The target is a MerR-family regulatory protein from Actinomycetes, or possibly a single domain of it. The site is largely helical, combining nonpolar and charged side chains with a short loop whose backbone is available for hydrogen bonding.

The target sequence is: MTERTRGVFAISVAADMVAMQIQNLRVYERRGLVDPDRTAGGTRLYSPADIDRLHRIRDLLAAGLNLAGIAEVLRLEDRVRRLEGEVERLRGRRTP

The binder is an antibody Fv that starts as: VH: QVQLVQSGAEVKKPGASVKVSCKASGYTFTNYFINWMRQAPGQGLEWMGWIDSESGDTTYADKFQGRVTFTLDTSISTAYMELSRLRSDDTAVYYCARALRGSLSNELDKWGQGTLVTVSS VL: DVVMTQSPLSLPVTLGQPASISCRSSQSLENKNGVSLLHWYLQKPGQSPQLLIYLASRRGWGVPDRFSGSGSGTDFTLKISRVEAEDVGVYYCMQGLEDPDTFGQGTKLEIK

Structure prediction before any mutation:
């Protein structure tokens, strides 16, 4: 787990960081667009990467996409990131 | 494509009223507030207020309170601004612009093309 | 009302050179968690304003990466790393923290 993916921000702090109401963040989580960590007590903790994702959602809304379209874009972007990481890992094994 | 298309230029006499329309397309109308601004010739931008495109709730800048009314027709994704008791210093280009519902910073990410209102005797 | 003050008011720039515009607010624009609610717009000749930067430093949709914003609290800067002919127009800062929303007086960027 990297520092960027570790949940550290409560939902109220994350909402302020992206200048959005808490309800917007809850909708995005319910739609599967962001998946924050949870404490044992069930409290949401957003990571720096989650904050970047919230900003990405805002950008895609500004482009005119609905939440379903955003979910597909984010899913594809996640897949590209994973594949790029796999390519780099395989190249590292093939070179010294 | 996201668009806000405003009604055409108007020429009015002092004491009259004007109603400017702002028709939205390319996005879900009720996900954004509609803000209204104006820009007098050769001058900067002045915020007039906003309307919640879902609830119809309004906020008016104090300067315009009592003279301006914002309304909606959600069936055609259209917002309206009506300014009454016009005077010559109301001559300006009037703009609508949207901000995301639930935004706490009110950034205006899409603007209409503007509507020139000229008030002259 | 929050007063927004821009400098310079007129900015002649040579094509391909950097440009920098300052915006100062009469009070802090930070929310409880240190995020500044400051936005930048460009109004090209004969056009309506368009969003360039929101929340002091984030580029709006489709804005080229030669535009960047920085600053916090009361002092903010918009930078253009290499000015292009299409960048001509009037630049406005706007605060979104307090009603009424208020704009700076504008900075006119021209190619000399």
């Amino acid at each position: 787990m990297t520092e960027r993916t570790r949940g550290v921000f409560a939902i109220s702090v994350a909402a302020d960081m992206v200048a959005m109401q808490i309800q917007n963040l809850r909708v995005y989580e319910r739609r599967g667009l962001v998946d924050p960590d949870r404490t044992a007590g069930g409290t949401r903790l957003y990571s720096p990467a989650d904050i970047d994702r919230l900003h990405r959602i805002r950008d895609l809304l500004a482009a005119g996409l609905n939440l379903a379209g955003i979910a597909e874009v984010l899913r594809l972007e996640d897949r590209v990131r994973r594949l790029e990481g796999e390519v780099e890992r395989l190249r590292g094994r093939r070179t010294p | 494509q996201v668009q806000l298309v405003q009604s055409g230029a108007e020429v009015k006499k002092p004491g009259a009223s004007v109603k400017v329309s702002c028709k939205a397309s390319g996005y879900t109308f009720t996900n954004y507030f509609i803000n209204w601004m104006r820009q007098a010739p050769g001058q900067g931008l002045e915020w007039m207020g906003w309307i919640d495109s879902e609830s119809g709730d309004t906020t008016y800048a104090d300067k315009f309170q009592g003279r301006v009314t914002f309304t909606l027709d959600t069936s055609i994704s259209t917002a309206y601004m009506e300014l009454s008791r016009l005077r010559s210093d109301d001559t300006a280009v009037y703009y609508c612009a949207r901000a995301l519902r639930g935004s706490l910073s009110n950034e205006l990410d899409k603007w209409g093309q503007g509507t020139l209102v000229t008030v002259s005797s | 009302d929050v007063v927004m003050t821009q400098s310079p008011l007129s900015l002649p720039v040579t094509l391909g050179q950097p440009a920098s515009i300052s915006c100062r607010s009469s009070q802090s624009l930070e929310n409880k968690n240190g995020v500044s609610l400051l936005h930048w717009y460009l109004q090209k000749p004969g056009q309506s304003p368009q969003l360039l930067i929101y929340l002091a430093s984030r580029r709006g949709w489709g804005v080229p990466d030669r535009f960047s914003g920085s600053g916090s609290g009361t002092d903010f800067t918009l930078k253009i790393s290499r000015v292009e002919a299409e960048d001509v127009g009037v630049y406005y800062c706007m605060q979104g923290l307090e009603d009424p929303d208020t704009f700076g007086q504008g900075t006119k960027l021209e190619i000399k």

The structures are computed, and every effect on binding is inferred from a prediction of the interface, not measured. Heavy- and light-chain residues carry the prefixes H: and L:, target residues carry none, and numbering runs sequentially along each chain.

In the starting design, CDR-H3 lies along the target loop, with the backbones of H:Arg101, H:Gly102 and H:Leu104 hydrogen bonded to Asn24, Gln21 and Ala19, respectively. Target Arg58 forms a salt bridge with H:Glu107 and hydrogen bonds with H:Ser103 and H:Ser105, while H:Tyr32 and H:Arg98 engage the backbone at Leu61 and Ala62. CDR-L1 covers Val13, Asp16 and Met17, and the CDR-L2 region meets Ala19 and the helix from His55 to Ala63.

The first candidate, L:Asp101Ser, shows a predicted gain in affinity when scored against the target. Neither the aspartate nor the serine at this CDR-L3 position keeps a steady contact with the target, so the contacts do not explain the gain. Removing a negative charge may act indirectly. The mutation is carried forward.

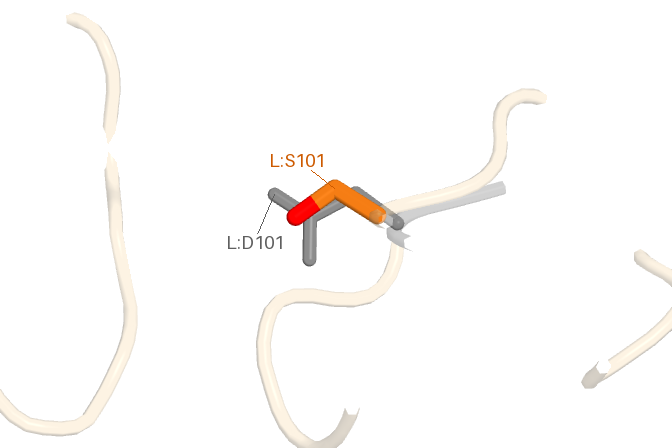
L:Asp101Ser is shown with the old side chain in gray and the new in orange; target residues, blue in other close-ups, are too distant to be drawn. These views use one predicted model apiece and draw its polar contacts as dashes; a bond that most other predictions lack is treated as absent in the text.

The complex formed with the binder bearing H:Tyr27Ile and H:Ser103Lys is likely far looser than with the best design so far. H:Tyr27 has no lasting target contact, whereas H:Ser103 hydrogen bonds to target Arg58. The candidate cannot be placed reliably and is dropped. A lysine beside that arginine plausibly replaces a hydrogen bond with charge repulsion, although the two mutations cannot be judged separately.

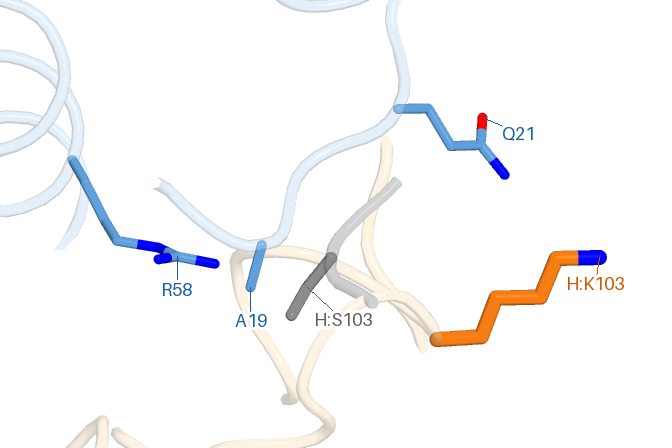
H:Ser103Lys is laid onto the earlier design's pose, with target Ala19, Gln21 and Arg58.

For H:Arg101Leu together with L:Lys32Gln, the predicted consequence is that binding worsens. The leucine keeps the backbone hydrogen bond to target Asn24, and the glutamine grazes Asp16 as the lysine does. Elsewhere, L:Tyr54 stops packing against target Arg58. That loss or the removal of two positive charges may contribute, but the local contacts offer no explanation. Neither mutation is kept.

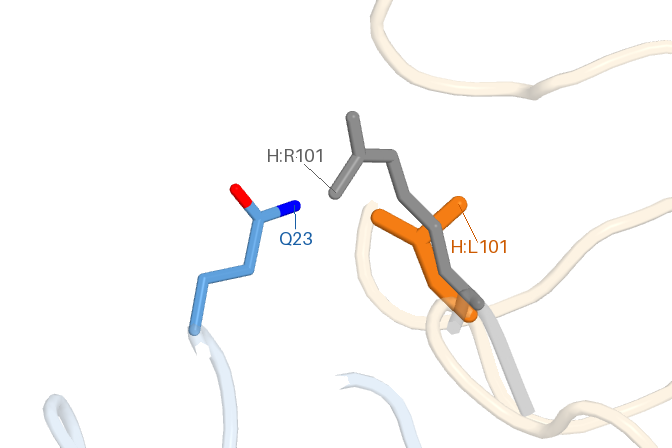
H:Arg101Leu is shown with target Gln23.

With H:Gly102Ser in place, predicted binding falls sharply. The glycine makes a main-chain hydrogen bond with the backbone of target Gln21, and the serine variant has no dependable binding mode. Glycine allows close approach and backbone angles that other residues disfavor, either of which may matter here. It is retained.

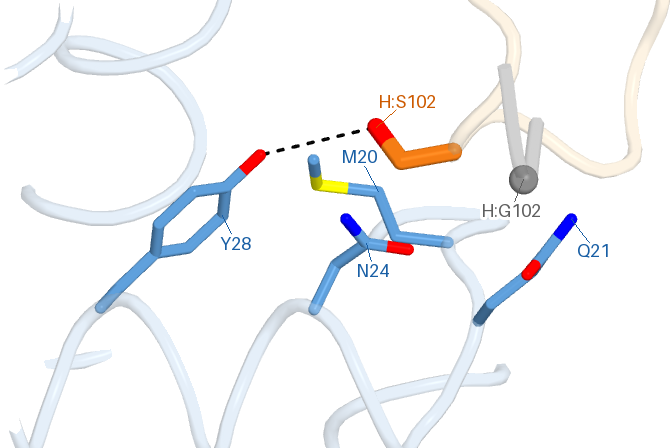
H:Gly102Ser is shown among target Met20, Gln21, Asn24 and Tyr28.

Scoring L:Asn33Gln with L:Tyr54Leu suggests better binding to the target. In CDR-L1, the asparagine hydrogen bonds to and rests against Asp16; the longer glutamine gives up that bond but lies across Val13, Asp16 and Met17. In the framework, the leucine preserves the tyrosine's packing against target Arg58 without its hydrogen bond to Asp59. Broader packing may outweigh exposed hydrogen bonds, for which water competes, though neither mutation can be credited alone. Both are carried forward.

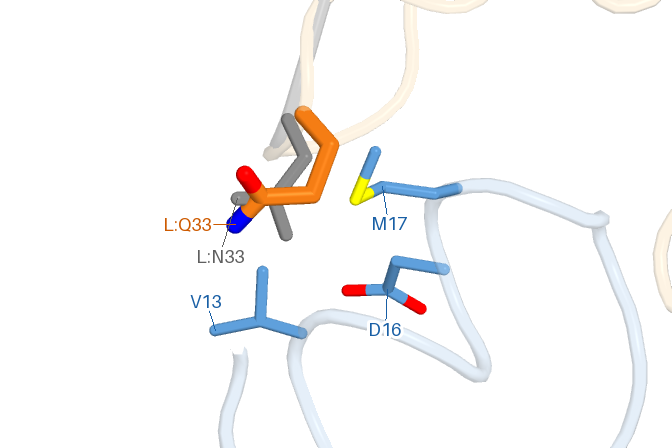
L:Asn33Gln is shown with target Val13, Asp16 and Met17.

The variant combining H:Leu104Tyr and L:Arg58His, scored against the target, shows a large predicted loss in affinity. The tyrosine keeps the backbone bond to Ala19 and the packing against Ala19 and Met20, but trades contact with Gln21 for a hydrogen bond to Asp16. The histidine still touches target His55, without the arginine's hydrogen bond. H:Ser103 also gains hydrogen bonds to target Ala19 and Arg58, so added bonds do not guarantee a better prediction. The cost may lie in aromatic bulk or in the weakened His55 contact, and the pair is discarded.

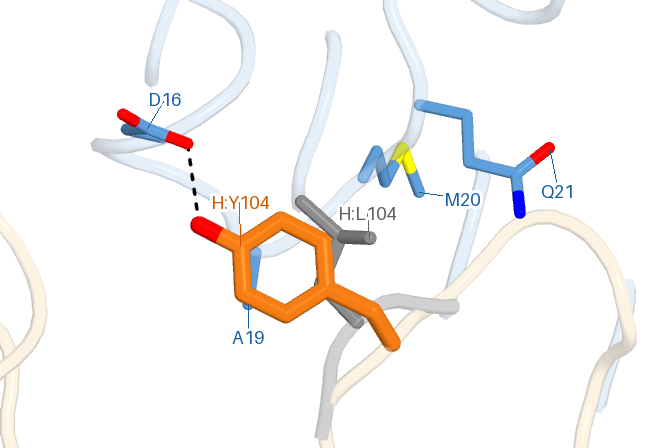
H:Leu104Tyr is shown with target Asp16, Ala19, Met20 and Gln21.

The complex between the target and the binder bearing H:Glu107Lys is likely much looser than with the best design so far. The glutamate forms the salt bridge to target Arg58, and after the charge reversal no trustworthy pose emerges. The simplest inference is that attraction has become repulsion. The glutamate stays.

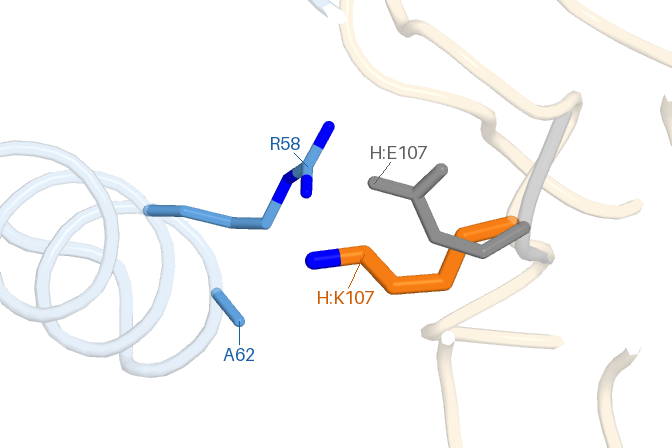
H:Glu107Lys is laid onto the earlier design's pose, with target Arg58 and Ala62.

When H:Arg98Asn and H:Leu104Phe are made together, binding is predicted to worsen greatly. H:Arg98 reaches the backbone of target Ala62, and H:Leu104 sits against Ala19, Met20 and Gln21; the placement of the variant is too uncertain to assign new contacts. Asparagine may be too short for that reach, and an aromatic ring may again fit the loop poorly. Either could be responsible, and neither is kept.

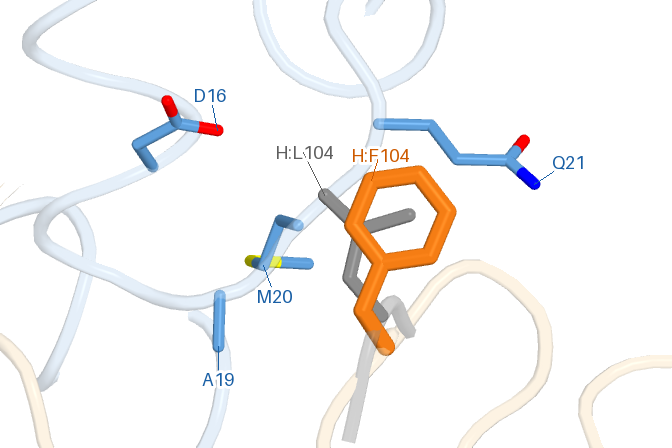
H:Leu104Phe is shown with target Asp16, Ala19, Met20 and Gln21.

With H:Gly26Tyr in place, predicted binding stays about level. Both residues only brush target Gly64, which suggests that this CDR-H1 position lies at the rim, where even a large ring finds little to bury. The mutation is not adopted.

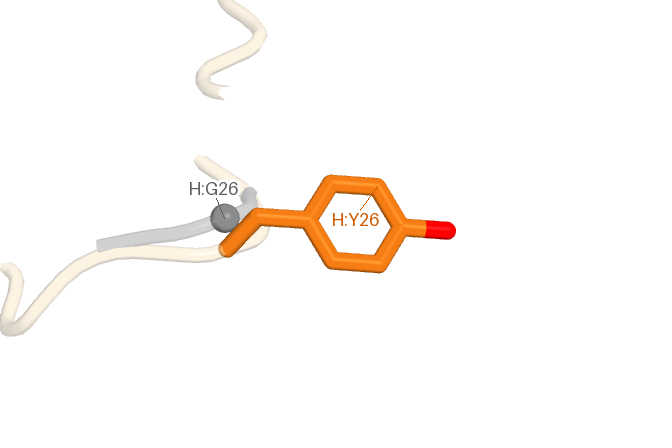
H:Gly26Tyr is shown with no target residue near enough to be drawn.

Scoring H:Gly102Val suggests much poorer binding. As with serine, the arrangement in which glycine pairs with the backbone of target Gln21 gives way to an uncertain pose. A small polar residue and a branched nonpolar one fare alike, so the difficulty is probably having a side chain at all. Glycine again remains.

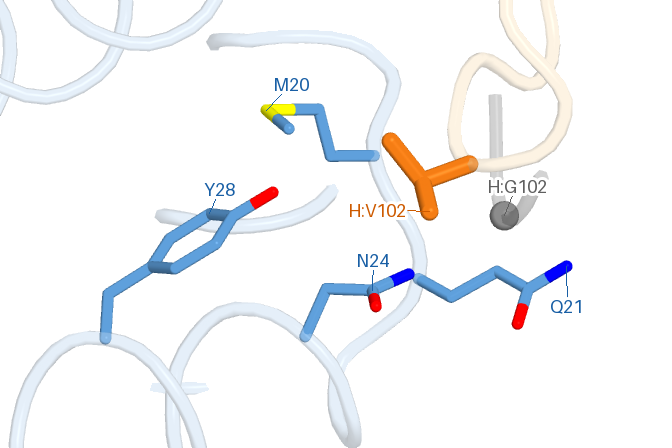
H:Gly102Val is shown among target Met20, Gln21, Asn24 and Tyr28.

The candidate with H:Phe33Asn and H:Leu108Ile, scored against the target, shows a predicted gain in affinity. Neither position holds a steady target contact before or after. However, H:Tyr32 now packs against Leu61 and hydrogen bonds to the backbone of Ala62, while H:Leu100 loses its packing against Leu61. One or both mutations may let CDR-H1 and CDR-H3 settle differently on the helix. Both join the best design so far.

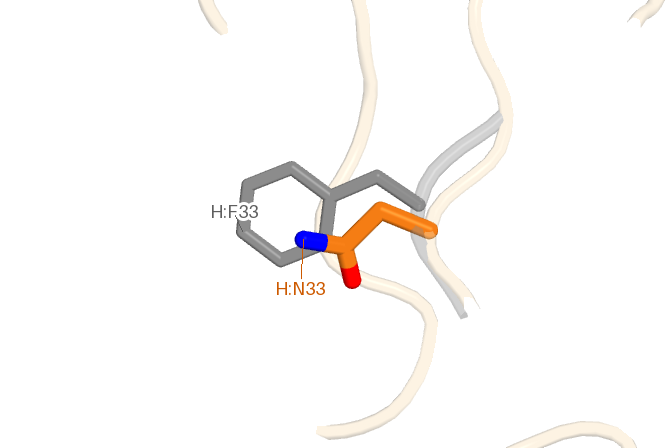
H:Phe33Asn is shown with no target residue close enough to appear.

The complex formed with the binder bearing H:Ser103Trp and L:Arg58Leu is likely far looser than with the best design so far. At this stage H:Ser103 only skims target Ala19, while L:Arg58 both packs against and hydrogen bonds to His55. The candidate yields no reliable pose and is set aside. Tryptophan may crowd the loop, and a leucine side chain cannot supply the hydrogen bond, but their shares of the loss are unknown.

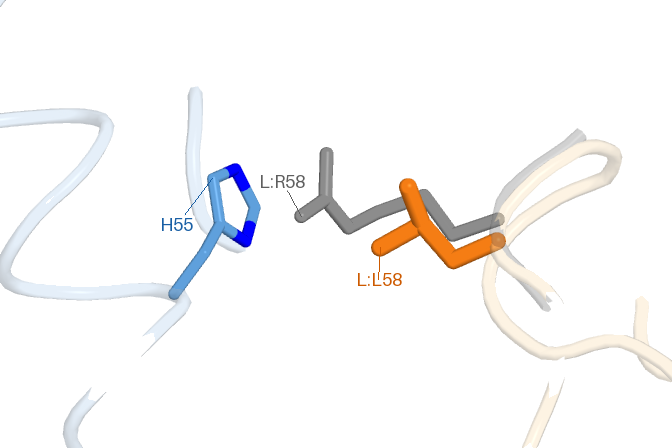
L:Arg58Leu is laid onto the earlier design's pose, with target His55.

For L:Lys32Asn, the prediction is that binding roughly holds. Lysine and asparagine alike make only glancing contact with target Asp16, so the positive charge appears to contribute little despite the nearby carboxylate. The best design so far keeps its lysine.

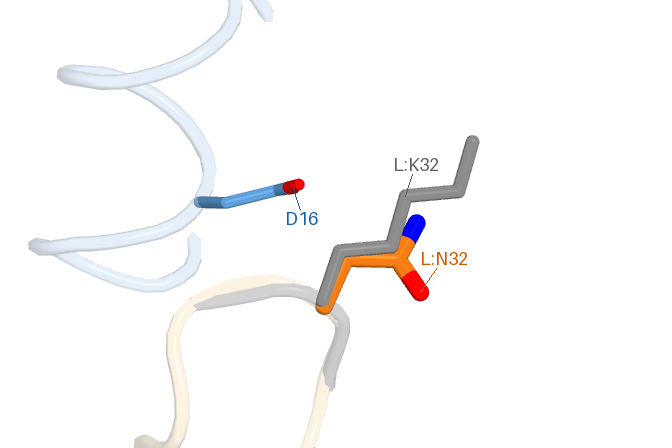
L:Lys32Asn is shown with target Asp16.

With H:Leu104Thr in place, computed binding stays about level. Threonine preserves the main-chain bond to target Ala19 and the packing against Met20 and Gln21, and exchanges packing against Ala19 for a side-chain hydrogen bond to its backbone. H:Glu107 also gains packing against target Arg58. These changes seem to balance, suggesting that a compact polar residue can serve here, but leucine is retained.

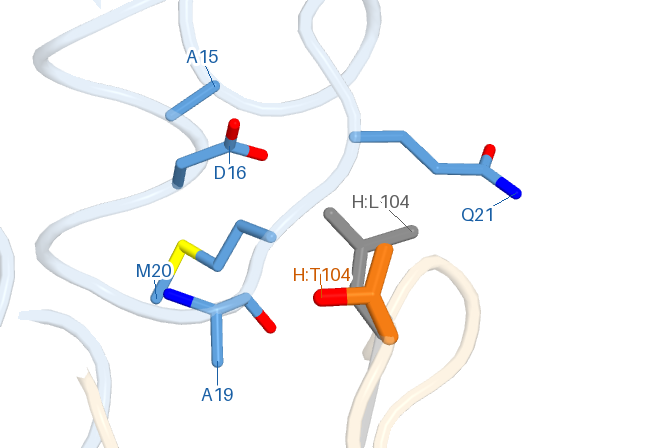
H:Leu104Thr is shown with target Ala15, Asp16, Ala19, Met20 and Gln21.

Scoring H:Leu100Asp suggests far poorer binding. The leucine lightly touches target Met20, Asn24, Tyr28 and Leu61, and the aspartate variant cannot be positioned with confidence. Although the contacts are slight, the surroundings are largely nonpolar, and a carboxylate would probably shed water there without compensation. The mutation is rejected.

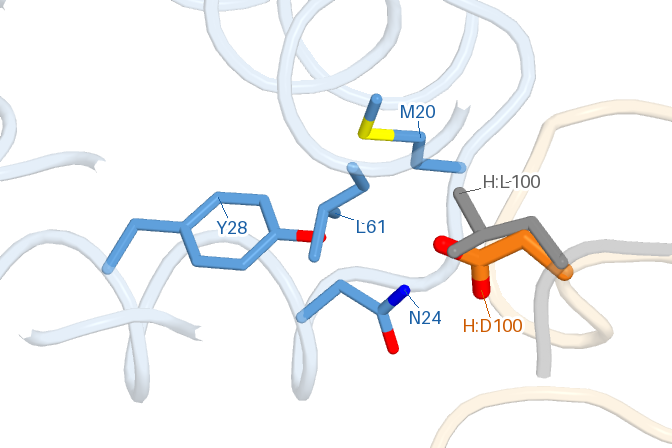
H:Leu100Asp is laid onto the earlier design's pose, with target Met20, Asn24, Tyr28 and Leu61.

The variant with H:Ser103Asn and L:Arg58Ser, scored against the target, shows a large predicted loss in affinity. The original serine grazes Ala19 and the arginine holds His55, but no credible pose remains to show what replaces these contacts. Serine may be too short to reach His55, or asparagine may disturb CDR-H3. Neither position is ever changed alone, so the cause is unresolved, and the pair is dropped.

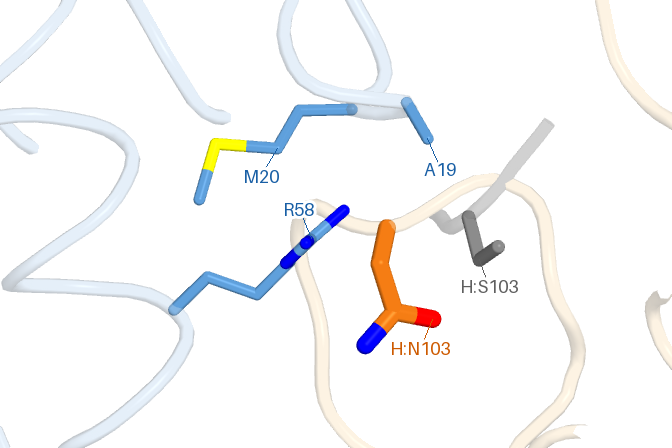
H:Ser103Asn is shown with target Ala19, Met20 and Arg58.

The best design overall carries L:Asp101Ser, L:Asn33Gln, L:Tyr54Leu, H:Phe33Asn and H:Leu108Ile. It is predicted to bind far better than the starting design, and its interface is modelled with confidence.

Its sequence is: VH: QVQLVQSGAEVKKPGASVKVSCKASGYTFTNYNINWMRQAPGQGLEWMGWIDSESGDTTYADKFQGRVTFTLDTSISTAYMELSRLRSDDTAVYYCARALRGSLSNEIDKWGQGTLVTVSS VL: DVVMTQSPLSLPVTLGQPASISCRSSQSLENKQGVSLLHWYLQKPGQSPQLLILLASRRGWGVPDRFSGSGSGTDFTLKISRVEAEDVGVYYCMQGLEDPSTFGQGTKLEIK

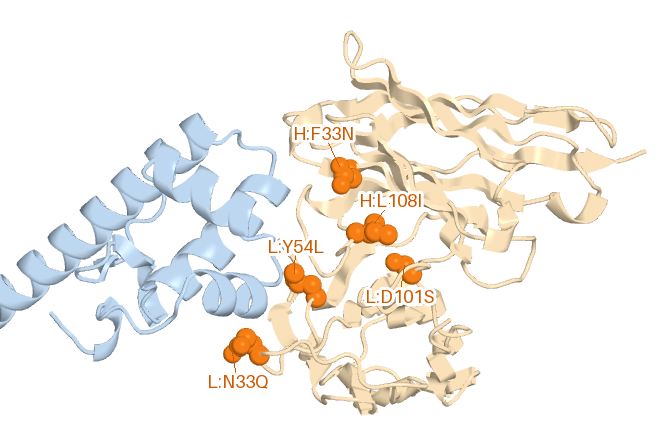
The final complex is shown with the target in pale blue, the binder in pale orange and the side chains that differ from the start as orange spheres.

Against this target, the predictions favor a CDR-H3 whose backbone pairs with Ala19, Gln21 and Asn24, with glycine at H:102, leucine or threonine at H:104, and glutamate at H:107 facing target Arg58. H:Tyr32 and H:Arg98 supply hydrogen bonds to the backbone at Leu61 and Ala62, and H:100 suits a nonpolar side chain. On the light chain, the favored design packs L:Gln33 and L:Val35 over the patch from Val13 to Met17, L:Leu54 against target Arg58, L:Leu55 against Ala19 and L:Trp61 against Ala63. Serine at H:103 and arginine at L:58, opposite His55, are worth keeping, though that evidence comes from paired mutations.

The predictions disfavor a side chain at H:102, positive charge at H:107, negative charge at H:100 and, less certainly, an aromatic ring at H:104. The single mutations at the rim positions H:26 and L:32 make little difference, whereas loop residues that make no steady contact with the target can still improve predicted binding.